# Nanobody replacements at the surface of a RelE/ParE toxin

The target is a type II toxin-antitoxin system RelE/ParE family toxin: MGYSVRFTQYARNDLARLYDWLLQRAESGFTVVERALQAIRDGVTVLALAPLSCRKAVPADPFLRELVIGFGASGYVLLFEVESNQVVTVLAVRHQREDDYH

The starting nanobody, numbered sequentially along its chain: EVQLVESGGGLVQPGGSLTLSCAASGFVFSLLALAWYRQAPGKKRELVAGIDFGGSTDYADSVKGRFTISRDNAKNSVYLQMNSLRAEDTAVYYCAAGFDLGAVDEIYDYWGQGTLVTVSS

The predicted pose of the binder on its target:
């Protein structure tokens, strides 16, 4: 069913950094951290089902894509590559700093 | 600070039982995948048991029917109940944790220091 999703070590390091950042800000509630990670988990489900429906990261490569995950006033971006053997590889995870445009 | 601390290791006779515990701090524990690994002297570290975010379990063939992994999210703890222990179960047992985001990769980025289990007459 669909694609297998995996993360590079670089992307896993990004997740650890985002987790630490969220923990430092979770002064009065773990709910924000829990909801943020659940949003990313829901995003992984999208990649498993329909990765080619996500926007291209660059026009020249139809298999390098981004998933924008809305969360609060901002969000997260998963940069990923679609491979020929039904595999999606997440290359990076970042805050949506450039989502508004360049 | 993110920490995993194992306890419950010790010396036990063949056929005996032990319960290992692993306490987690600095985590939103309910979002973690958790596992027990073991490493005997001169051998590679191997998966013993895993339990995912939703409570689904998996076991190495060598321990099926004898070991049970469980989690208690209210206590931020994961347990390994070990029954019918054998000499080959002698090893240092490690608690491991990682973010369970539904990926297929091994995801354990956080590890405890280990607790020694010795099965000997």
């Amino acid at each position: 069913m669909g694609y297998s999703v995996r993360f590079t070590q670089y992307a896993r390091n990004d997740l650890a950094r985002l987790y630490d950042w969220l923990l430092q800000r979770a002064e009065s509630g773990f709910t924000v951290v829990e909801r943020a990670l659940q949003a990313i988990r829901d995003g992984v489900t999208v990649l498993a089902l329909a990765p080619l429906s996500c926007r291209k990261a660059v026009p020249a490569d139809p298999f390098l894509r981004e998933l924008v995950i809305g969360f609060g006033a901002s969000g997260y971006v998963l940069l990923f590559e679609v491979e020929s053997n039904q595999v999606v590889t997440v290359l990076a995870v970042r805050h949506q700093r450039e989502d508004d445009y360049h | 600070e993110v920490q995993l601390v194992e306890s419950g290791g010790g010396l036990v006779q063949p056929g005996g039982s032990l319960t290992l515990s692993c306490a987690a701090s600095g985590f939103v524990f309910s979002l973690l995948a958790l596992a027990w690994y073991r490493q005997a002297p001169g051998k590679k570290r191997e998966l013993v048991a895993g339990i995912d975010f939703g409570g689904s379990t998996d076991y190495a063939d060598s321990v099926k029917g004898r070991f049970t992994i469980s989690r208690d999210n209210a206590k931020n703890s994961v347990y390994l109940q070990m029954n019918s222990l054998r000499a080959e179960d002698t090893a240092v047992y490690y608690c491991a944790a990682g973010f369970d985001l539904g990926a297929v990769d091994e995801i354990y980025d956080y590890w405890g220091q280990g607790t020694l289990v010795t099965v000997s007459s």

Every structure and every effect on binding described here comes from computation, not from an experiment.

## CDR3 and its margins

What does Y108->D do to the starting nanobody, whose CDR3 tyrosine only grazes the toxin's R12? Predicted affinity is lower, so the starting design remains the current lead. The mutant cannot be placed reliably on the toxin. An acid near an arginine looks attractive, but the ring may matter more as a support for the loop.

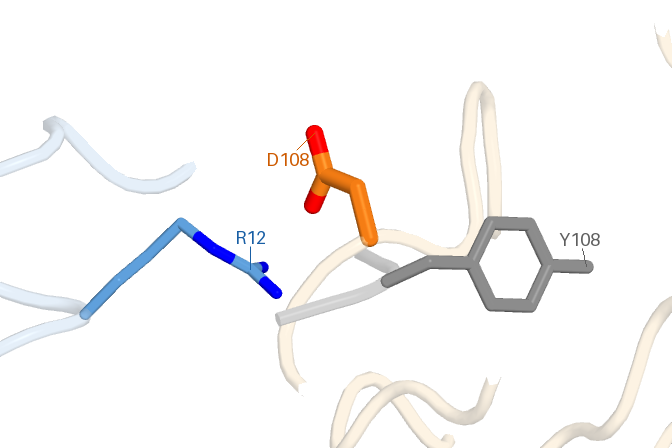
Y108->D laid onto the earlier pose near toxin R12, with the old side chain gray, the new one orange and the target blue. In every panel, a dashed line is a polar contact in that particular model; the discussion ignores those that don't recur across predictions.

How about G102->L + Y110->R, where the CDR3 glycine lightly touches toxin R41 and V44 and the tyrosine brushes toxin A16 and Y19? The pair is predicted to be deleterious and is dropped. No dependable pose emerges, and such light original contacts do not explain the loss.

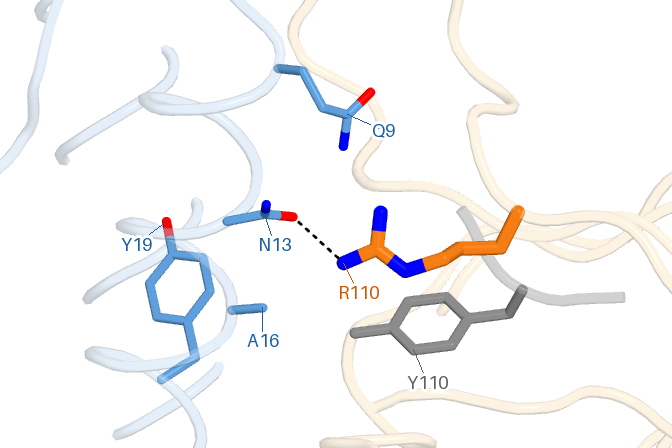
Y110->R with toxin Q9, N13, A16 and Y19.

What follows from G102->V + V104->Q? The same glycine changes, along with a CDR3 valine that rests on toxin S4 and hydrogen bonds, backbone to backbone, with V5 in the toxin's strand. Computed binding goes down sharply, and the current lead stays. The new geometry is uncertain. Valine may restrict a bend that glycine allows, or glutamine may support strand pairing less well.

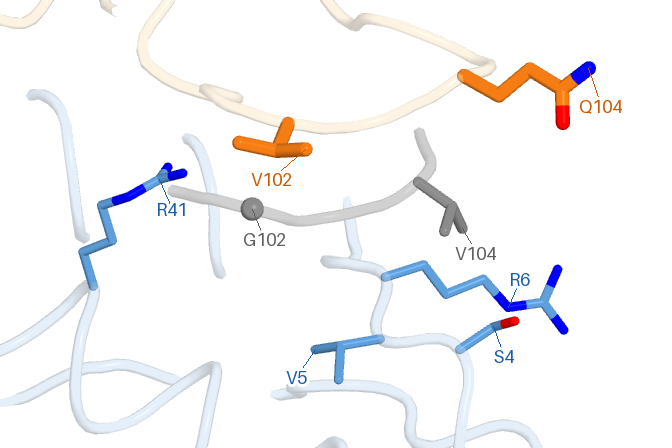
G102->V + V104->Q laid onto the earlier pose, with toxin S4, V5, R6 and R41.

## CDR1, the toxin helices and nearby CDR3 contacts

What happens with L31->R + I107->P? The CDR1 leucine lies against toxin E34 and L37, while the CDR3 isoleucine's backbone hydrogen bonds to toxin R12. The combination is predicted to stabilize the complex and becomes the current lead. Nanobody R31 keeps the leucine's partners and adds packing and a hydrogen bond with toxin Q38, and its neighbor S30 gains a hydrogen bond to toxin E34. The proline has no persistent target contact in this model. Arginine's reach or a stiffer CDR3 could account for the gain.

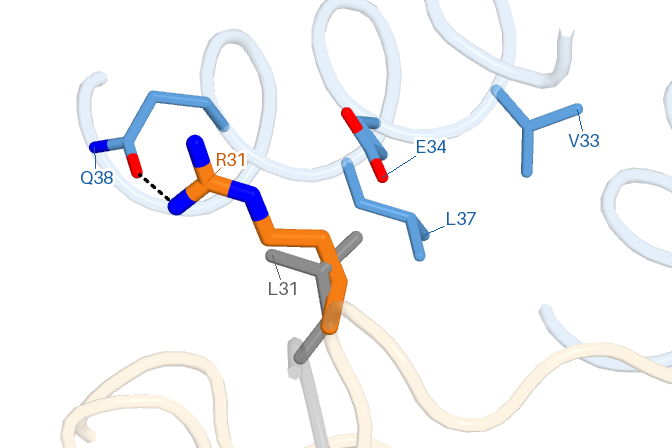
L31->R with toxin V33, E34, L37 and Q38.

How does R31->K + D105->G compare? The arginine contacts toxin E34, L37 and Q38. The CDR3 aspartate sits against toxin R6, hydrogen bonds to the backbone of F7 and forms a salt bridge with R12. This mutant is computed to be unfavorable and is set aside. Lysine retains toxin E34 and L37 but misses Q38, and glycine makes no lasting contact, although nanobody V104 picks up toxin R6. Lost polar interactions at either site are a plausible cause.

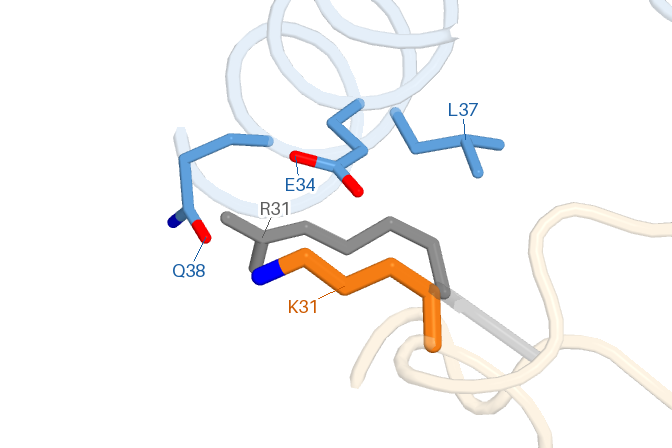
R31->K with toxin E34, L37 and Q38.

What about S30->H, at a CDR1 serine that touches and hydrogen bonds to toxin E34? The replacement is predicted to be neutral, and the current lead keeps serine. Histidine preserves the hydrogen bond without the packing, so its larger ring seems to offer nothing extra.

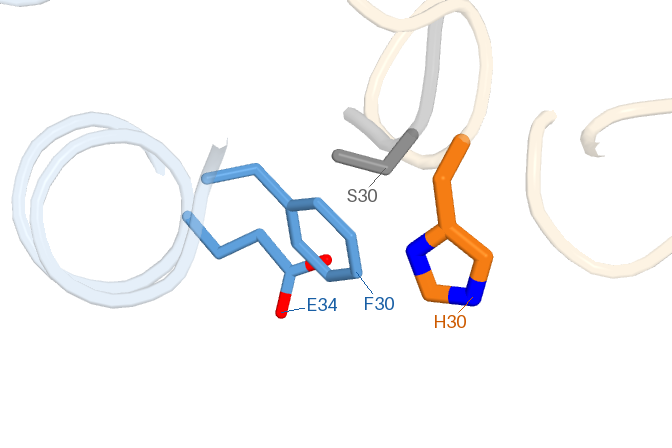
S30->H with toxin F30 and E34.

How does the complex respond to V28->Y? This CDR1 valine nestles against toxin L23 and F30, with its backbone hydrogen bonded to toxin Y19. Predicted affinity is far lower, so valine stays. There is no trustworthy bound structure, but a reasonable inference is that tyrosine is too large for this hydrophobic spot.

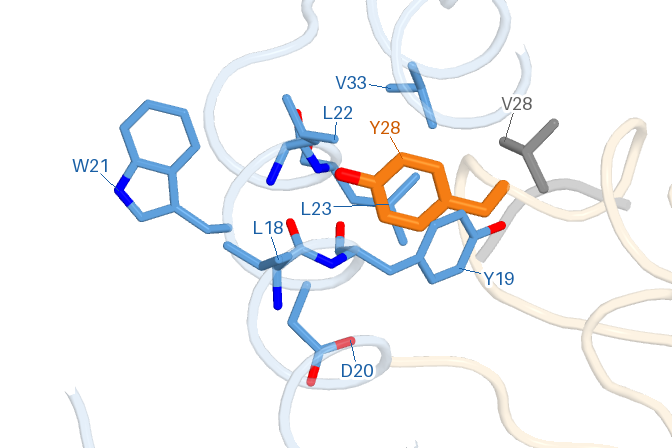
V28->Y laid onto the earlier pose, with toxin residues including Y19, L22, L23 and V33.

What is the effect of R31->Q + F99->M? The arginine spans toxin E34, L37 and Q38, and the CDR3 phenylalanine lies across toxin L15, A16, Y19 and L37. Computed binding goes down, and neither replacement is kept. Glutamine trades toxin Q38 for a hydrogen bond to R41, while methionine reaches only toxin L15 and Y19. Nanobody P107 gains contact with toxin R12, but toxin R41 loses its salt bridge to nanobody D100 and its packing with L101. A flexible methionine may cover the helices less well than a ring, though the glutamine could also contribute.

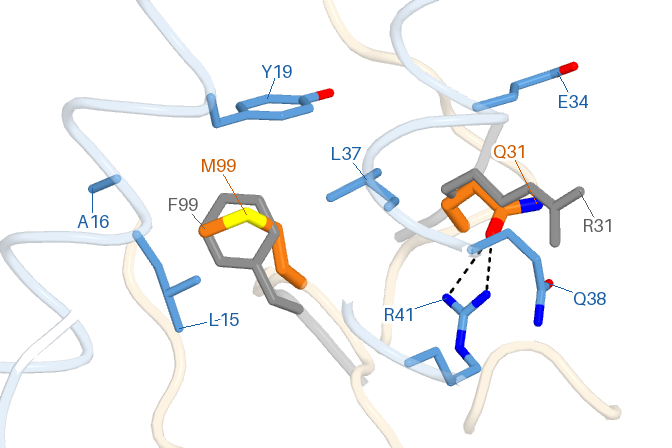
R31->Q + F99->M with toxin L15, A16, Y19, E34, L37, Q38 and R41.

## CDR3 from strand to helices, and the CDR1 rim

What does D105->P do, given this aspartate's contacts with toxin R6, the F7 backbone and R12? It is predicted to destabilize the complex severely and is discarded. The mutant has no reliable pose. Proline lacks both the negative charge and a backbone NH, and its ring restricts the chain, any of which could spoil the fit along the toxin's strand.

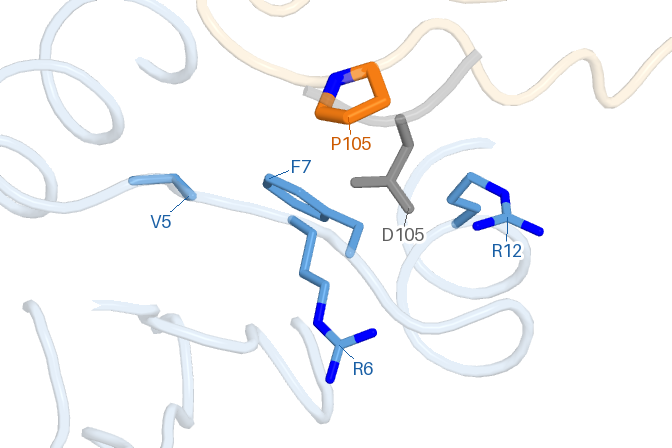
D105->P with toxin V5, R6, F7 and R12.

Where does F27->I + D100->E land? The CDR1 phenylalanine leans on toxin Y19, and the CDR3 aspartate holds toxin R41 through a salt bridge and a backbone hydrogen bond. Predicted affinity is higher, making this mutant the current lead. Isoleucine reaches toxin L23 as well as Y19, and nanobody P107 settles against toxin R12. Glutamate keeps only the backbone bond. Meanwhile, nanobody R31 stops packing against toxin L37 and Q38, and nanobody L101 against toxin R41. The isoleucine's hydrophobic fit may help, but these mixed changes do not clearly explain the gain.

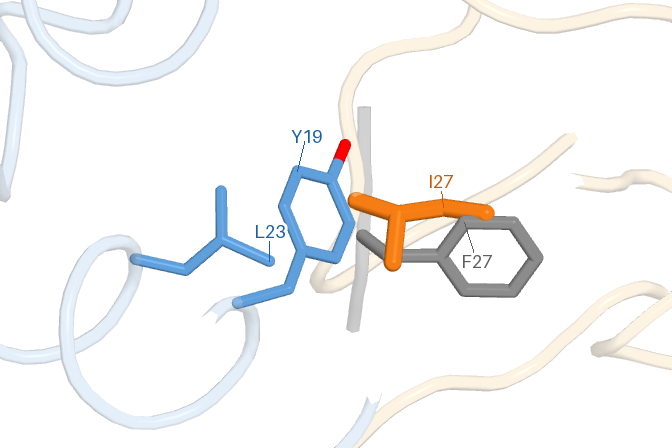
F27->I with toxin Y19 and L23.

What comes of L32->Y + F99->A? The CDR1 leucine skims toxin Y19 and L37, while the phenylalanine covers toxin L15, A16, Y19 and L37 and bonds to R12 through its backbone. The pair is computed to be highly unfavorable and goes no further. Its placement is unresolved. Alanine probably leaves a hydrophobic gap, and tyrosine may add crowding of its own.

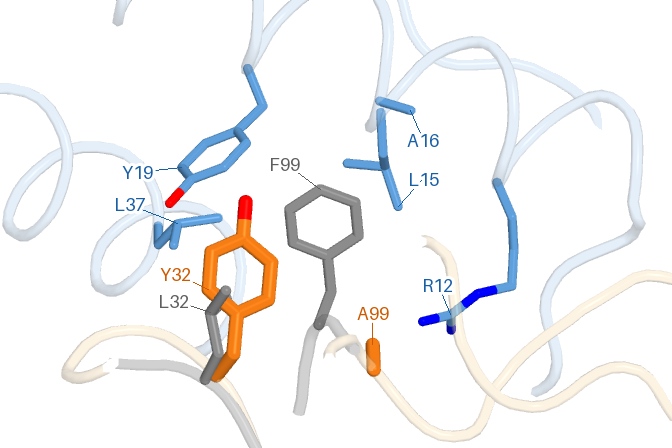
L32->Y + F99->A laid onto the earlier pose, with toxin R12, L15, A16, Y19 and L37.

How does L101->E + V104->E fare, when the CDR3 leucine contacts toxin F7 and the valine runs alongside toxin S4 and V5? Computed binding falls steeply, leaving the current lead in place. No convincing pose is found. Despite the toxin's nearby arginines, these positions may be too sheltered from water to accommodate a charge.

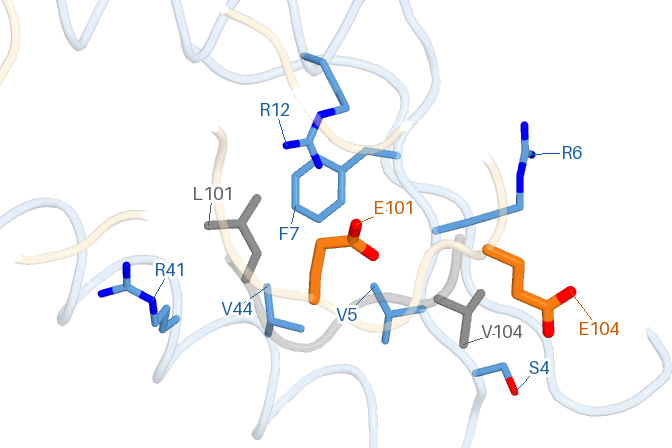
L101->E + V104->E laid onto the earlier pose, with toxin residues including S4, V5, F7 and R41.

And L101->Y alone, at that same leucine beside toxin F7? It is predicted to be strongly deleterious, so leucine is retained. Tyrosine touches toxin F7, L15, I40, R41 and V44 and hydrogen bonds to the L37 backbone, while nanobody R31 regains toxin L37. However, the backbone pairing with toxin V5 moves from nanobody V104 to A103. Nanobody A103 also leaves toxin F7, and P107 stops packing against toxin R12. The bulky ring seems to gain its contacts by pushing CDR3 out of register.

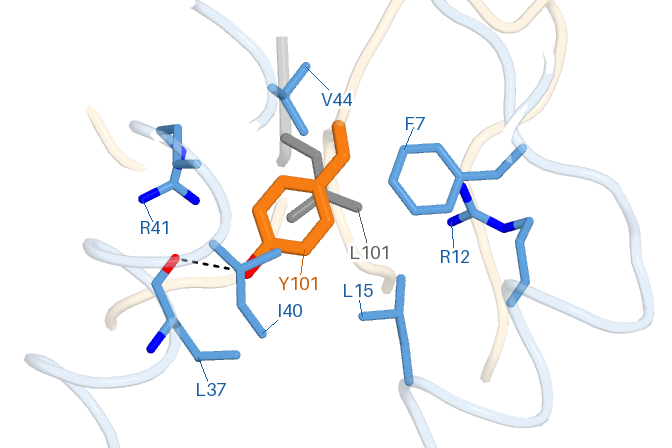
L101->Y with toxin F7, R12, L15, L37, I40, R41 and V44.

What about G26->I + A103->F, where the CDR1 glycine just reaches toxin L23 and the CDR3 alanine rests on toxin F7? Predicted affinity is much lower, and both replacements are left behind. The bound arrangement is unclear. Phenylalanine may overfill the alanine's space, or isoleucine may strain the start of CDR1.

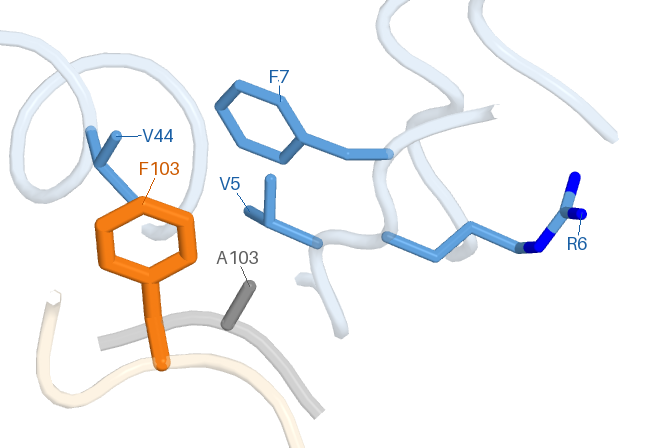
A103->F with toxin V5, R6, F7 and V44.

What does G102->Y change, at a glycine now in only faint contact with toxin V44? It is predicted to destabilize the complex greatly, and glycine stays. Tyrosine lodges against toxin F7, R12 and L15, and nanobody L101 meets toxin R41. The backbone bond to that arginine passes from nanobody E100 to F99, which lets go of toxin R12. Nanobody A103 leaves toxin F7 and pairs with V5. Apparently the loop must rearrange to house the side chain, which fits the losses in the mutants carrying leucine or valine here.

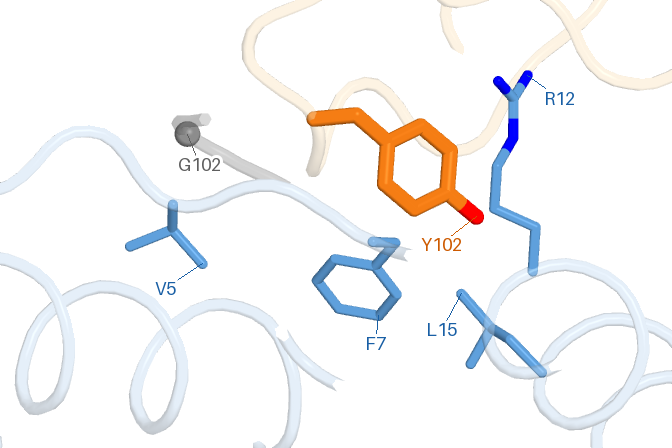
G102->Y with the old binder laid onto the new pose, showing toxin V5, F7, R12 and L15.

## The helical face around toxin Y19 and L37

How does I27->F + P107->E turn out? The isoleucine contacts toxin Y19 and L23, and the proline lies against toxin R12, hydrogen bonding to it through the backbone. The mutant is computed to be unfavorable and is not adopted. Phenylalanine touches only toxin Y19, while glutamate reproduces the proline's contacts without adding a salt bridge. The cost may come from losing toxin L23 or from a looser CDR3.

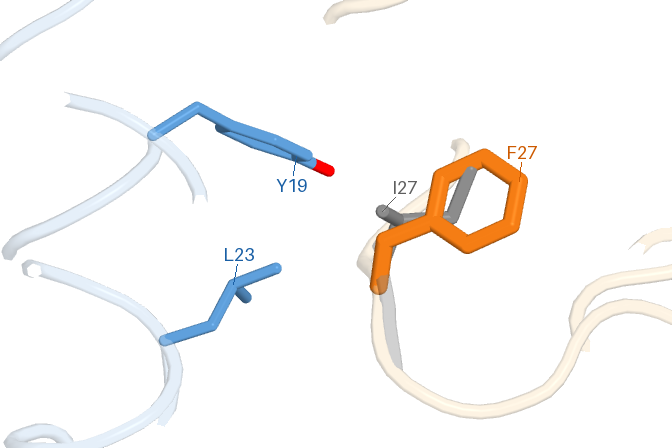
I27->F with toxin Y19 and L23.

What results from F99->W + L101->F, which alters the ring spanning toxin L15, A16, Y19 and L37 and the leucine next to toxin F7? Computed binding goes down by a wide margin, so the current lead holds. The mutant cannot be positioned with confidence. Both side chains grow while staying hydrophobic, suggesting that space is limited at one or both sites.

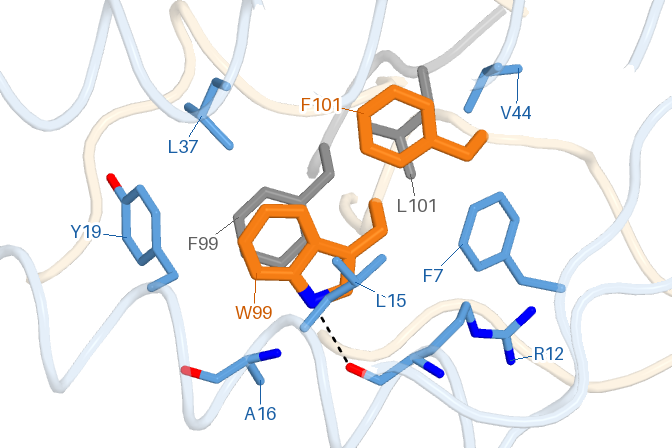
F99->W + L101->F with toxin F7, R12, L15, A16, Y19, L37 and V44.

What does R31->F do? In the current lead, this arginine touches toxin E34, hydrogen bonds to Q38 and makes a backbone bond to R41, whose positive charge lies close to its own. The replacement is predicted to be beneficial and is carried forward. Phenylalanine spreads over toxin F30, V33, E34 and L37 and keeps the backbone bond. Nanobody L32 now packs against toxin Y19, though the bond to toxin Q38 is gone, as is the one from nanobody S30 to toxin E34. Broader hydrophobic contact and relief from charge repulsion probably outweigh those losses.

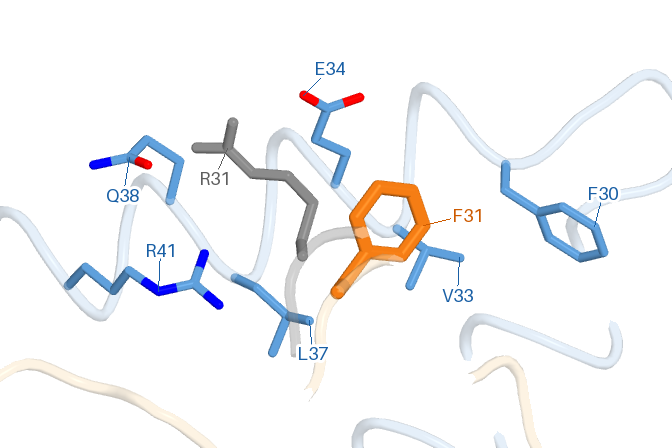
R31->F with toxin F30, V33, E34, L37, Q38 and R41.

## The interface as a whole

The best design in the series carries F27->I + L31->F + D100->E + I107->P. Its interface is modelled with confidence, and its predicted affinity is far higher than that of the starting nanobody.

Its sequence is: EVQLVESGGGLVQPGGSLTLSCAASGIVFSFLALAWYRQAPGKKRELVAGIDFGGSTDYADSVKGRFTISRDNAKNSVYLQMNSLRAEDTAVYYCAAGFELGAVDEPYDYWGQGTLVTVSS

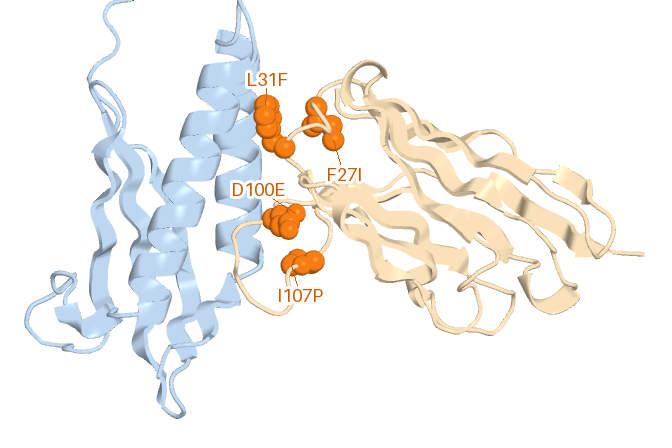
The final complex, with the toxin pale blue, the nanobody pale orange and side chains that differ from the start as orange spheres.

On the toxin's helices, the predictions favor hydrophobic side chains of well-matched size. The clearest case is phenylalanine at nanobody position 31, which outranks arginine in a direct comparison. They also favor the nanobody's compact V28 beside toxin L23 and F30, its F99 across toxin L15, A16, Y19 and L37, and its L101 against toxin F7 and L15. Nanobody I27, E100 and P107 belong to favorable pairs, but their individual contributions are unresolved.

Along the toxin's strand, the predictions favor a CDR3 that keeps its register, with glycine at 102, a small residue at 103 and V104 paired with toxin V5. Acidic residues suit the adjoining stretch: in the final model, nanobody D105 forms a salt bridge with toxin R6, and nanobody E106 and D109 do so with toxin R12. Toxin R41 is held by the nanobody's backbone at 31 and 100 and by F53 of CDR2.

The predictions argue most directly against tyrosine at nanobody positions 28, 101 or 102, proline at 105 and aspartate at 108. Paired replacements also cast doubt on resizing F99, enlarging A103 or putting charges at 101 and 104. Overall, they favor filling out the hydrophobic contact in CDR1 while preserving the path of CDR3, even where a bulkier CDR3 residue would touch more of the toxin.